The target is a FeoA-like domain-containing protein, from a family associated with ferrous iron transport.

Target sequence: MELSKLQQGQEATIIGFDGLSNDVRKKLMVMGLLPNTPIKLIRFAPMGDPIQVEVRGVSIAVRANMAASILVEVK

The starting design is a helical minibinder of 77 residues: SNDEKAEQFLLKLFFKLIDGVLNSKELKSKEEKIKLIRKVAEIIERLASRRIRSRRRAERFKRQIREDAKYFIEELQ

Co-folded model of the target and the binder:
Amino acid sequence: MELSKLQQGQEATIIGFDGLSNDVRKKLMVMGLLPNTPIKLIRFAPMGDPIQVEVRGVSIAVRANMAASILVEVK
Amino acid sequence: SNDEKAEQFLLKLFFKLIDGVLNSKELKSKEEKIKLIRKVAEIIERLASRRIRSRRRAERFKRQIREDAKYFIEELQ
């Protein structure tokens, strides 16, 4: 499922990316968004963009359109 | 905890250094970038051994860094 479809407080594991250029994939990866990495959705900003997530103890803001291209698996 | 702070600092440093390698204008060859990614991982692992007090946490952190480096190397190939 897409990261953007998680609910607040929901945990998942990043499994990959969908339809992203290599440059965009690299940018997401150096932010800490890597395959096989646990991720938790913390909150949506008041306007719905960006989405705040937590990865390995680090809080990261992800644009909503990018979150739709990040694939996760819920336990 | 002090170990959690050390881990977060080293993780941020790792990704910052990798970002620098991937965007370097001086390193034109993917083979040069791959060698440098491995060196960055080794440096971060050494710092982890010195800065993370719990041996179990340090070993887990080092394994995660090695796995992360594999993904970045795969992106270059």

The site on the target spans a helix bearing N22, R25, K26, M29 and V30, the following stretch from G32 to T37, and a turn from V55 to V58. Greasy side chains lie between the positive charges of R25, K26 and R56. All structures and effects here are computed, and none has been confirmed by experiment. Each variant is compared with the template, the best design so far, and substituted positions are always the binder's.

What happens with L to K at position 11, I to E at 18 and E to R at 67? L11 rests against target R56, while I18 and E67 graze target V30 and N36.

Result: Predicted binding is far weaker, and no reliable pose emerges. A lysine beside target R56 may be repelled, though any of the new charges could be responsible.

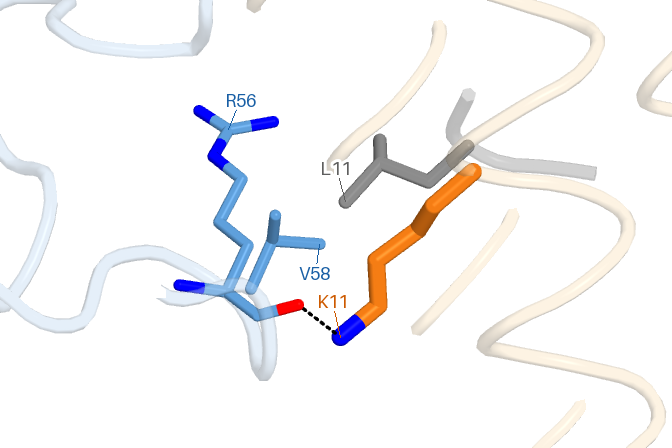
L to K at position 11 near target R56 and V58, with the old side chain gray, the new one orange and target residues blue. Here and below, any dashes link polar atoms that lie close in one sampled model; the text goes by what most predictions agree on, which may be fewer bonds.

How about K to F at position 12, L to D at 22 and Y to M at 71? K12 lies against target V58, L22 brushes target K26 and V30, and Y71 meets target P35 and hydrogen-bonds to N36.

Result: This variant comes out far behind in the prediction. F12 finds no lasting contact, D22 only skims target K26, and M71 touches target L34 and P35 without the hydrogen bond. These losses may add up.

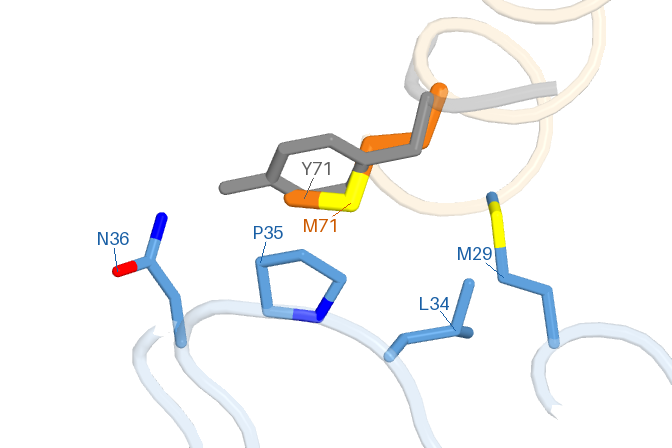
Y to M at position 71, with target M29, L34, P35 and N36.

Does L to V at position 22 matter on its own? The leucine just reaches target K26 and V30.

Result: Computed binding is essentially unchanged. V22 settles against target K26, suggesting that either greasy side chain serves at this edge.

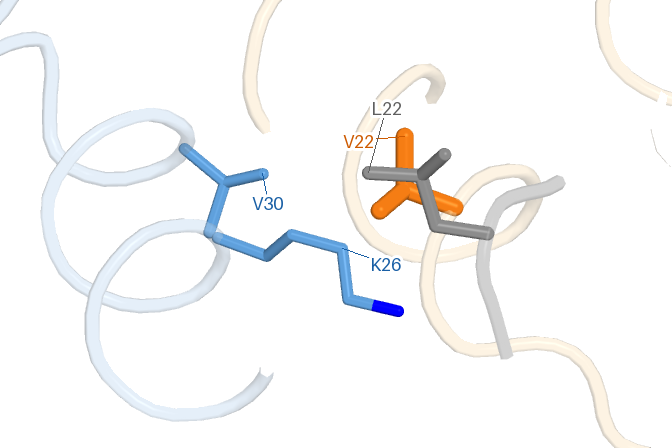
L to V at position 22, with target K26 and V30.

What follows from Q to E at position 8, Y to T at 71 and F to L at 72? Q8 hydrogen-bonds to the backbone of target G57, Y71 engages target P35 and N36, and F72 covers target M29, V30 and L34.

Result: Predicted affinity falls. Both hydrogen bonds disappear, and L72 no longer reaches target V30. Smaller side chains probably cover the site less well, but no substitution can be singled out.

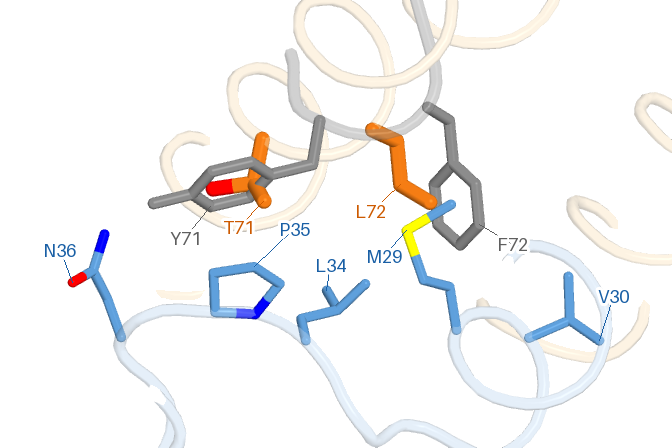
F to L at position 72 and Y to T at 71, with target M29, V30, L34, P35 and N36.

Consider F to S at position 15, D to W at 19 and F to V at 72. F15 sits on target V30, G32 and L34, D19 on target V30, and F72 on target M29, V30 and L34. How does the design respond?

Result: It is a much poorer predicted binder, with no dependable pose. Shrinking both phenylalanines plausibly strips the cover from the target's hydrophobic patch.

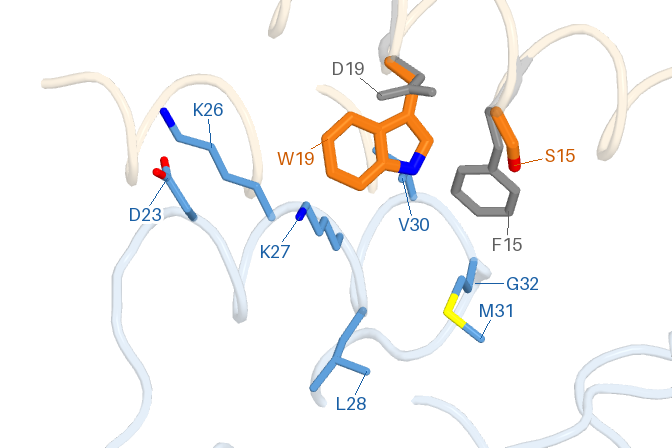
F to S at position 15 and D to W at 19, overlaid on the template's pose near target K26, V30, M31 and G32.

What does Q to L at position 8 do, given the glutamine's hydrogen bond to target G57?

Result: The prediction is about level. L8 brushes target R56 and V58, and binder K12 leaves target V58. The hydrogen bond appears dispensable.

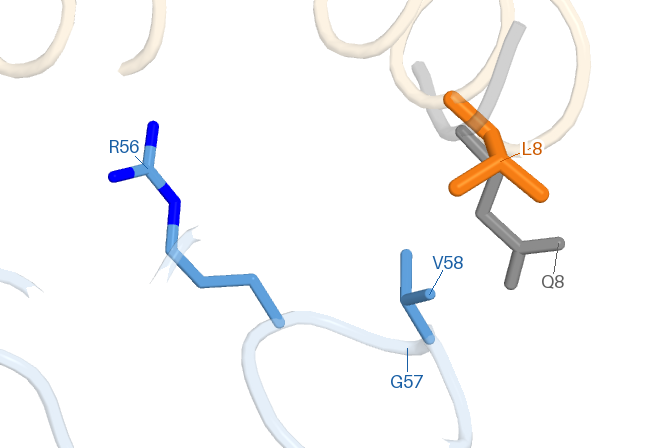
Q to L at position 8, with target R56, G57 and V58.

How do Q to S at position 8, K to M at 12 and F to W at 72 fare? The old residues contact target G57, V58 and the M29, V30 and L34 patch, respectively.

Result: Computed binding goes down sharply, and the pose becomes uncertain. Tryptophan may be too bulky here, although it is not tested alone.

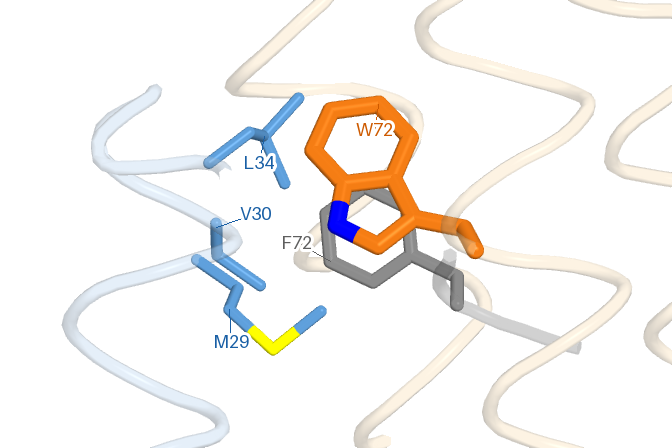
F to W at position 72, with target M29, V30 and L34.

What about L to F at position 11, Y to H at 71 and E to N at 75? L11 touches target R56, Y71 meets target P35 and N36, and E75 lies on target M29 and forms a salt bridge with R25.

Result: The variant comes out ahead in the prediction and becomes the template. F11 lies against target R56, H71 against target L34 and P35, and N75 trades the salt bridge for backbone hydrogen bonds with target N22. An aromatic face can suit arginine's flat end, but the credit belongs to the set.

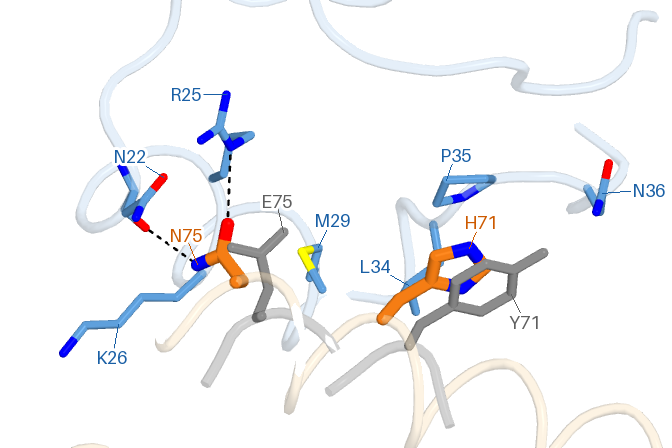
E to N at position 75 and Y to H at 71, with target N22, R25, M29, L34, P35 and N36.

Where do F to W at position 11, F to M at 15 and L to Y at 22 lead? F11 contacts target R56, F15 target V30, G32 and L34, and L22 target K26.

Result: Predicted binding is weaker. W11 spreads over target G32, V55, R56 and V58, but M15 misses target G32 and binder N75 loses its hydrogen bonds. The larger rings may shift the binder.

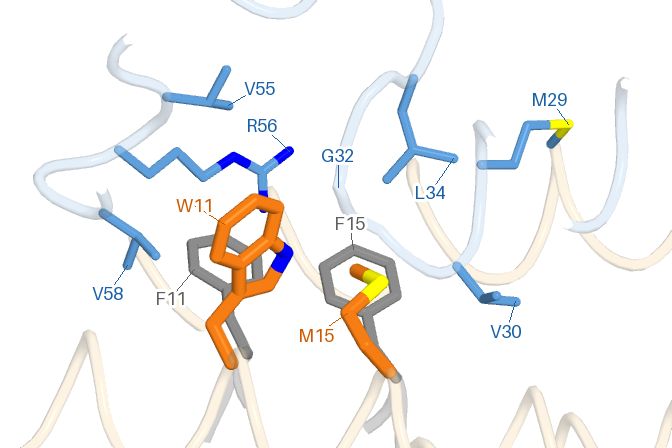
F to M at position 15 and F to W at 11, with target V30, G32, L34, V55, R56 and V58.

From those same contacts, what comes of F to L at position 11, F to V at 15 and L to Q at 22?

Result: Predicted affinity falls steeply, leaving no trustworthy pose. L11 is tolerated in the starting design, so suspicion rests more on V15, Q22 or the combination.

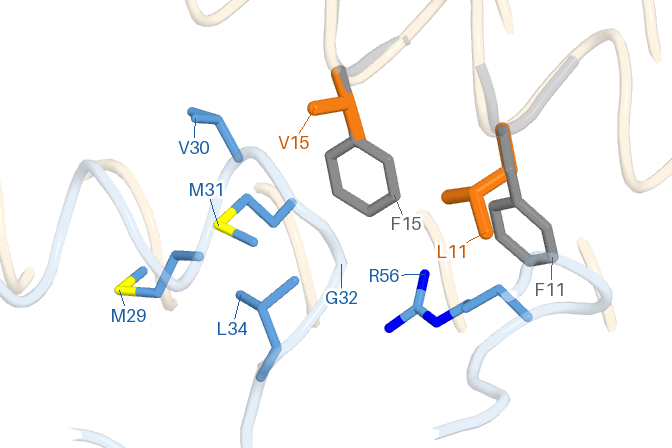
F to V at position 15 and F to L at 11, overlaid on the template's pose near target V30, G32, L34 and R56.

And F to D at position 11, F to T at 15 and N to Y at 23? The rings span target V30, G32, L34 and R56, while N23 grazes target K26.

Result: The variant is far behind in the prediction, without a settled pose. Aspartate could pair with target R56, but small polar residues probably cannot replace the rings' packing.

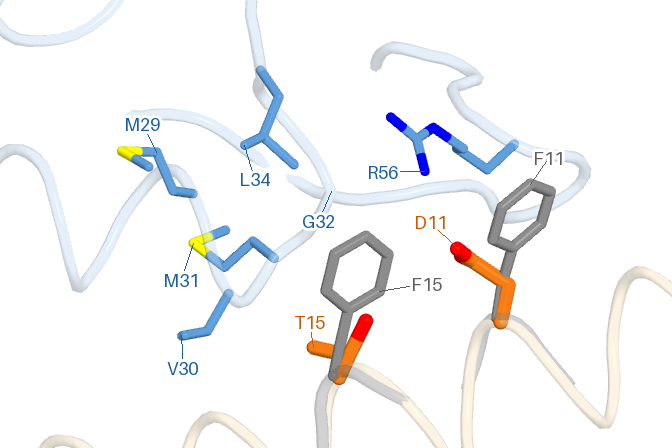
F to T at position 15 and F to D at 11, overlaid on the template's pose near target V30, G32, L34 and R56.

What is the effect of Q to R at position 8, V to I at 40 and N to E at 75? Q8 now rests on target G57, V40 has no regular target contact, and N75 hydrogen-bonds to target N22.

Result: This is a better predicted binder and the new template. R8 extends to target V58, I40 stays off the interface, and E75 restores the salt bridge with target R25. That charge pair may help, though its share is unknown.

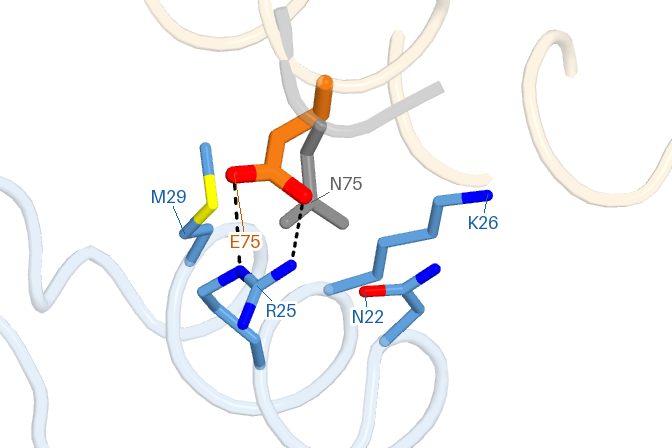
N to E at position 75, with target N22, R25, K26 and M29.

How much does Q to E at position 64 change? The glutamine lightly touches target P35, N36, T37 and R56.

Result: Computed binding goes down a long way. E64 only skims target R56, forming no salt bridge, and binder F15 loses that arginine. The contacts hardly explain so large a drop; repulsion from nearby binder E67 and D68 is one possibility.

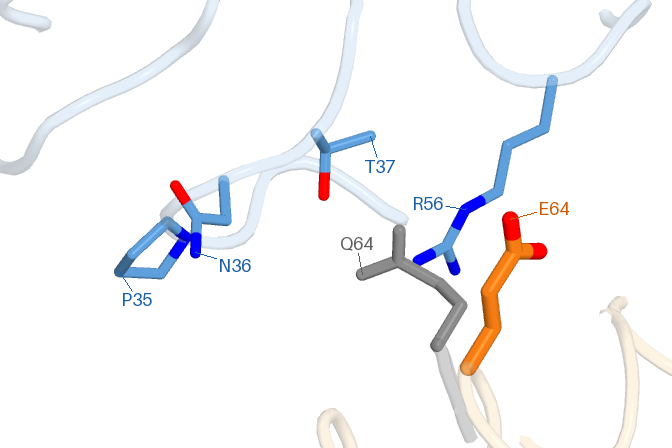
Q to E at position 64, with target P35, N36, T37 and R56.

What happens with F to I at position 15, where the ring contacts target V30, G32, L34 and R56?

Result: Predicted binding is weaker. I15 keeps only target V30, although binder F11 moves onto target G32 and L34. A side chain that branches next to the backbone may fit poorly here.

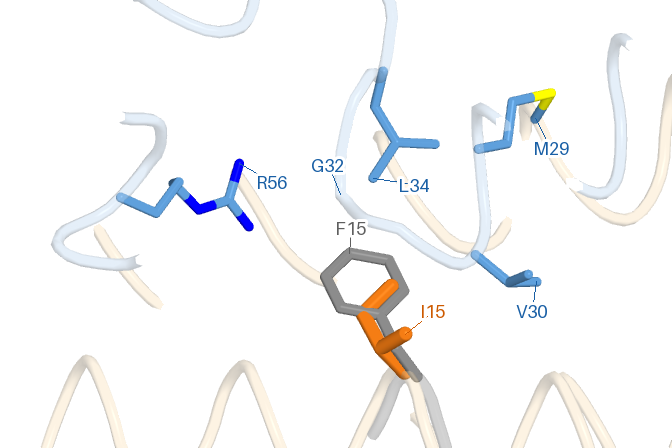
F to I at position 15, with target V30, G32, L34 and R56.

And F to L at position 15, replacing the same ring?

Result: Predicted affinity rises, and this variant becomes the template. L15 contacts target V30 and G32, while binder F11 gains target G32, L34 and V58. Leucine branches farther out than isoleucine and suits helices better, so it probably holds its place while making room for F11.

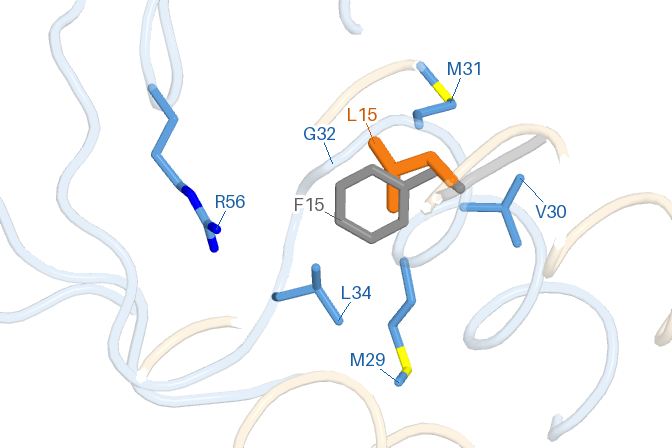
F to L at position 15, with target V30, G32, L34 and R56.

What does F to P at position 72 do? The ring covers target M29, V30 and L34.

Result: The variant is a poorer predicted binder. P72 scarcely reaches target M29 and L34. Proline likely leaves the patch uncovered and may disturb the helix.

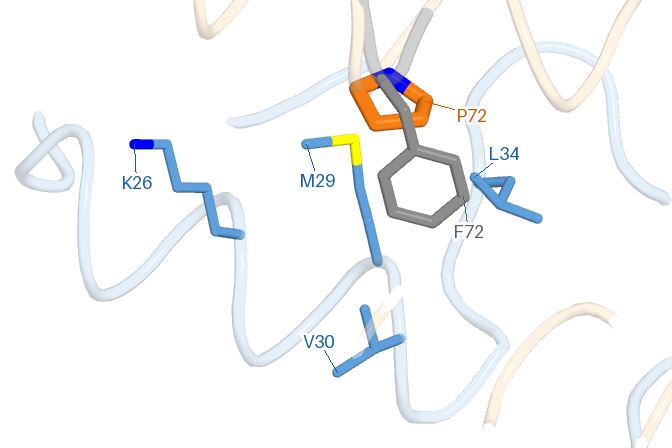
F to P at position 72, with target M29, V30 and L34.

The best design overall is therefore the L15 variant, which also carries R8, F11, I40 and H71, with E75 restored. Its predicted binding is far stronger than the starting design's, and its interface is modelled with confidence.

Final sequence: SNDEKAERFLFKLFLKLIDGVLNSKELKSKEEKIKLIRKIAEIIERLASRRIRSRRRAERFKRQIREDAKHFIEELQ

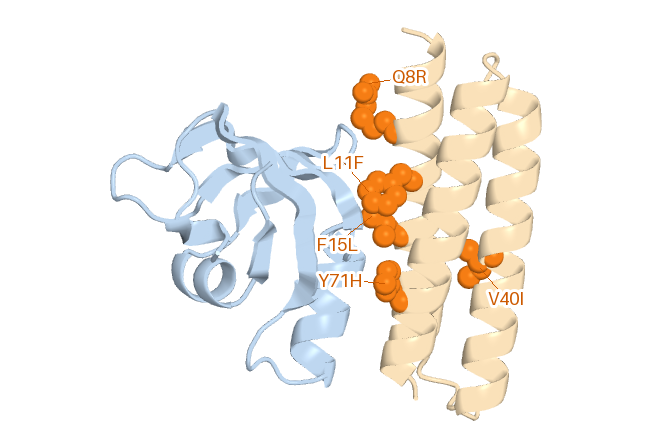
The final complex, with the target pale blue, the binder pale orange and side chains that differ from the start as orange spheres.

The predictions favor a hydrophobic center on the binder: F11 against target G32, L34, R56 and V58, leucine at 15 against target V30 and G32, and F72 over target M29, V30 and L34. Around it, binder D68 and E75 form salt bridges with target R56 and R25, H71 rests on target P35, and E67 hydrogen-bonds to target N36. Binder positions 8 and 22 tolerate some variation.

The predictions argue against isoleucine at 15, proline at 72 and glutamate in place of the neutral Q64. Charged residues at 11, small ones at 15 and other replacements for F72 also look unfavorable, though they appear only alongside other substitutions.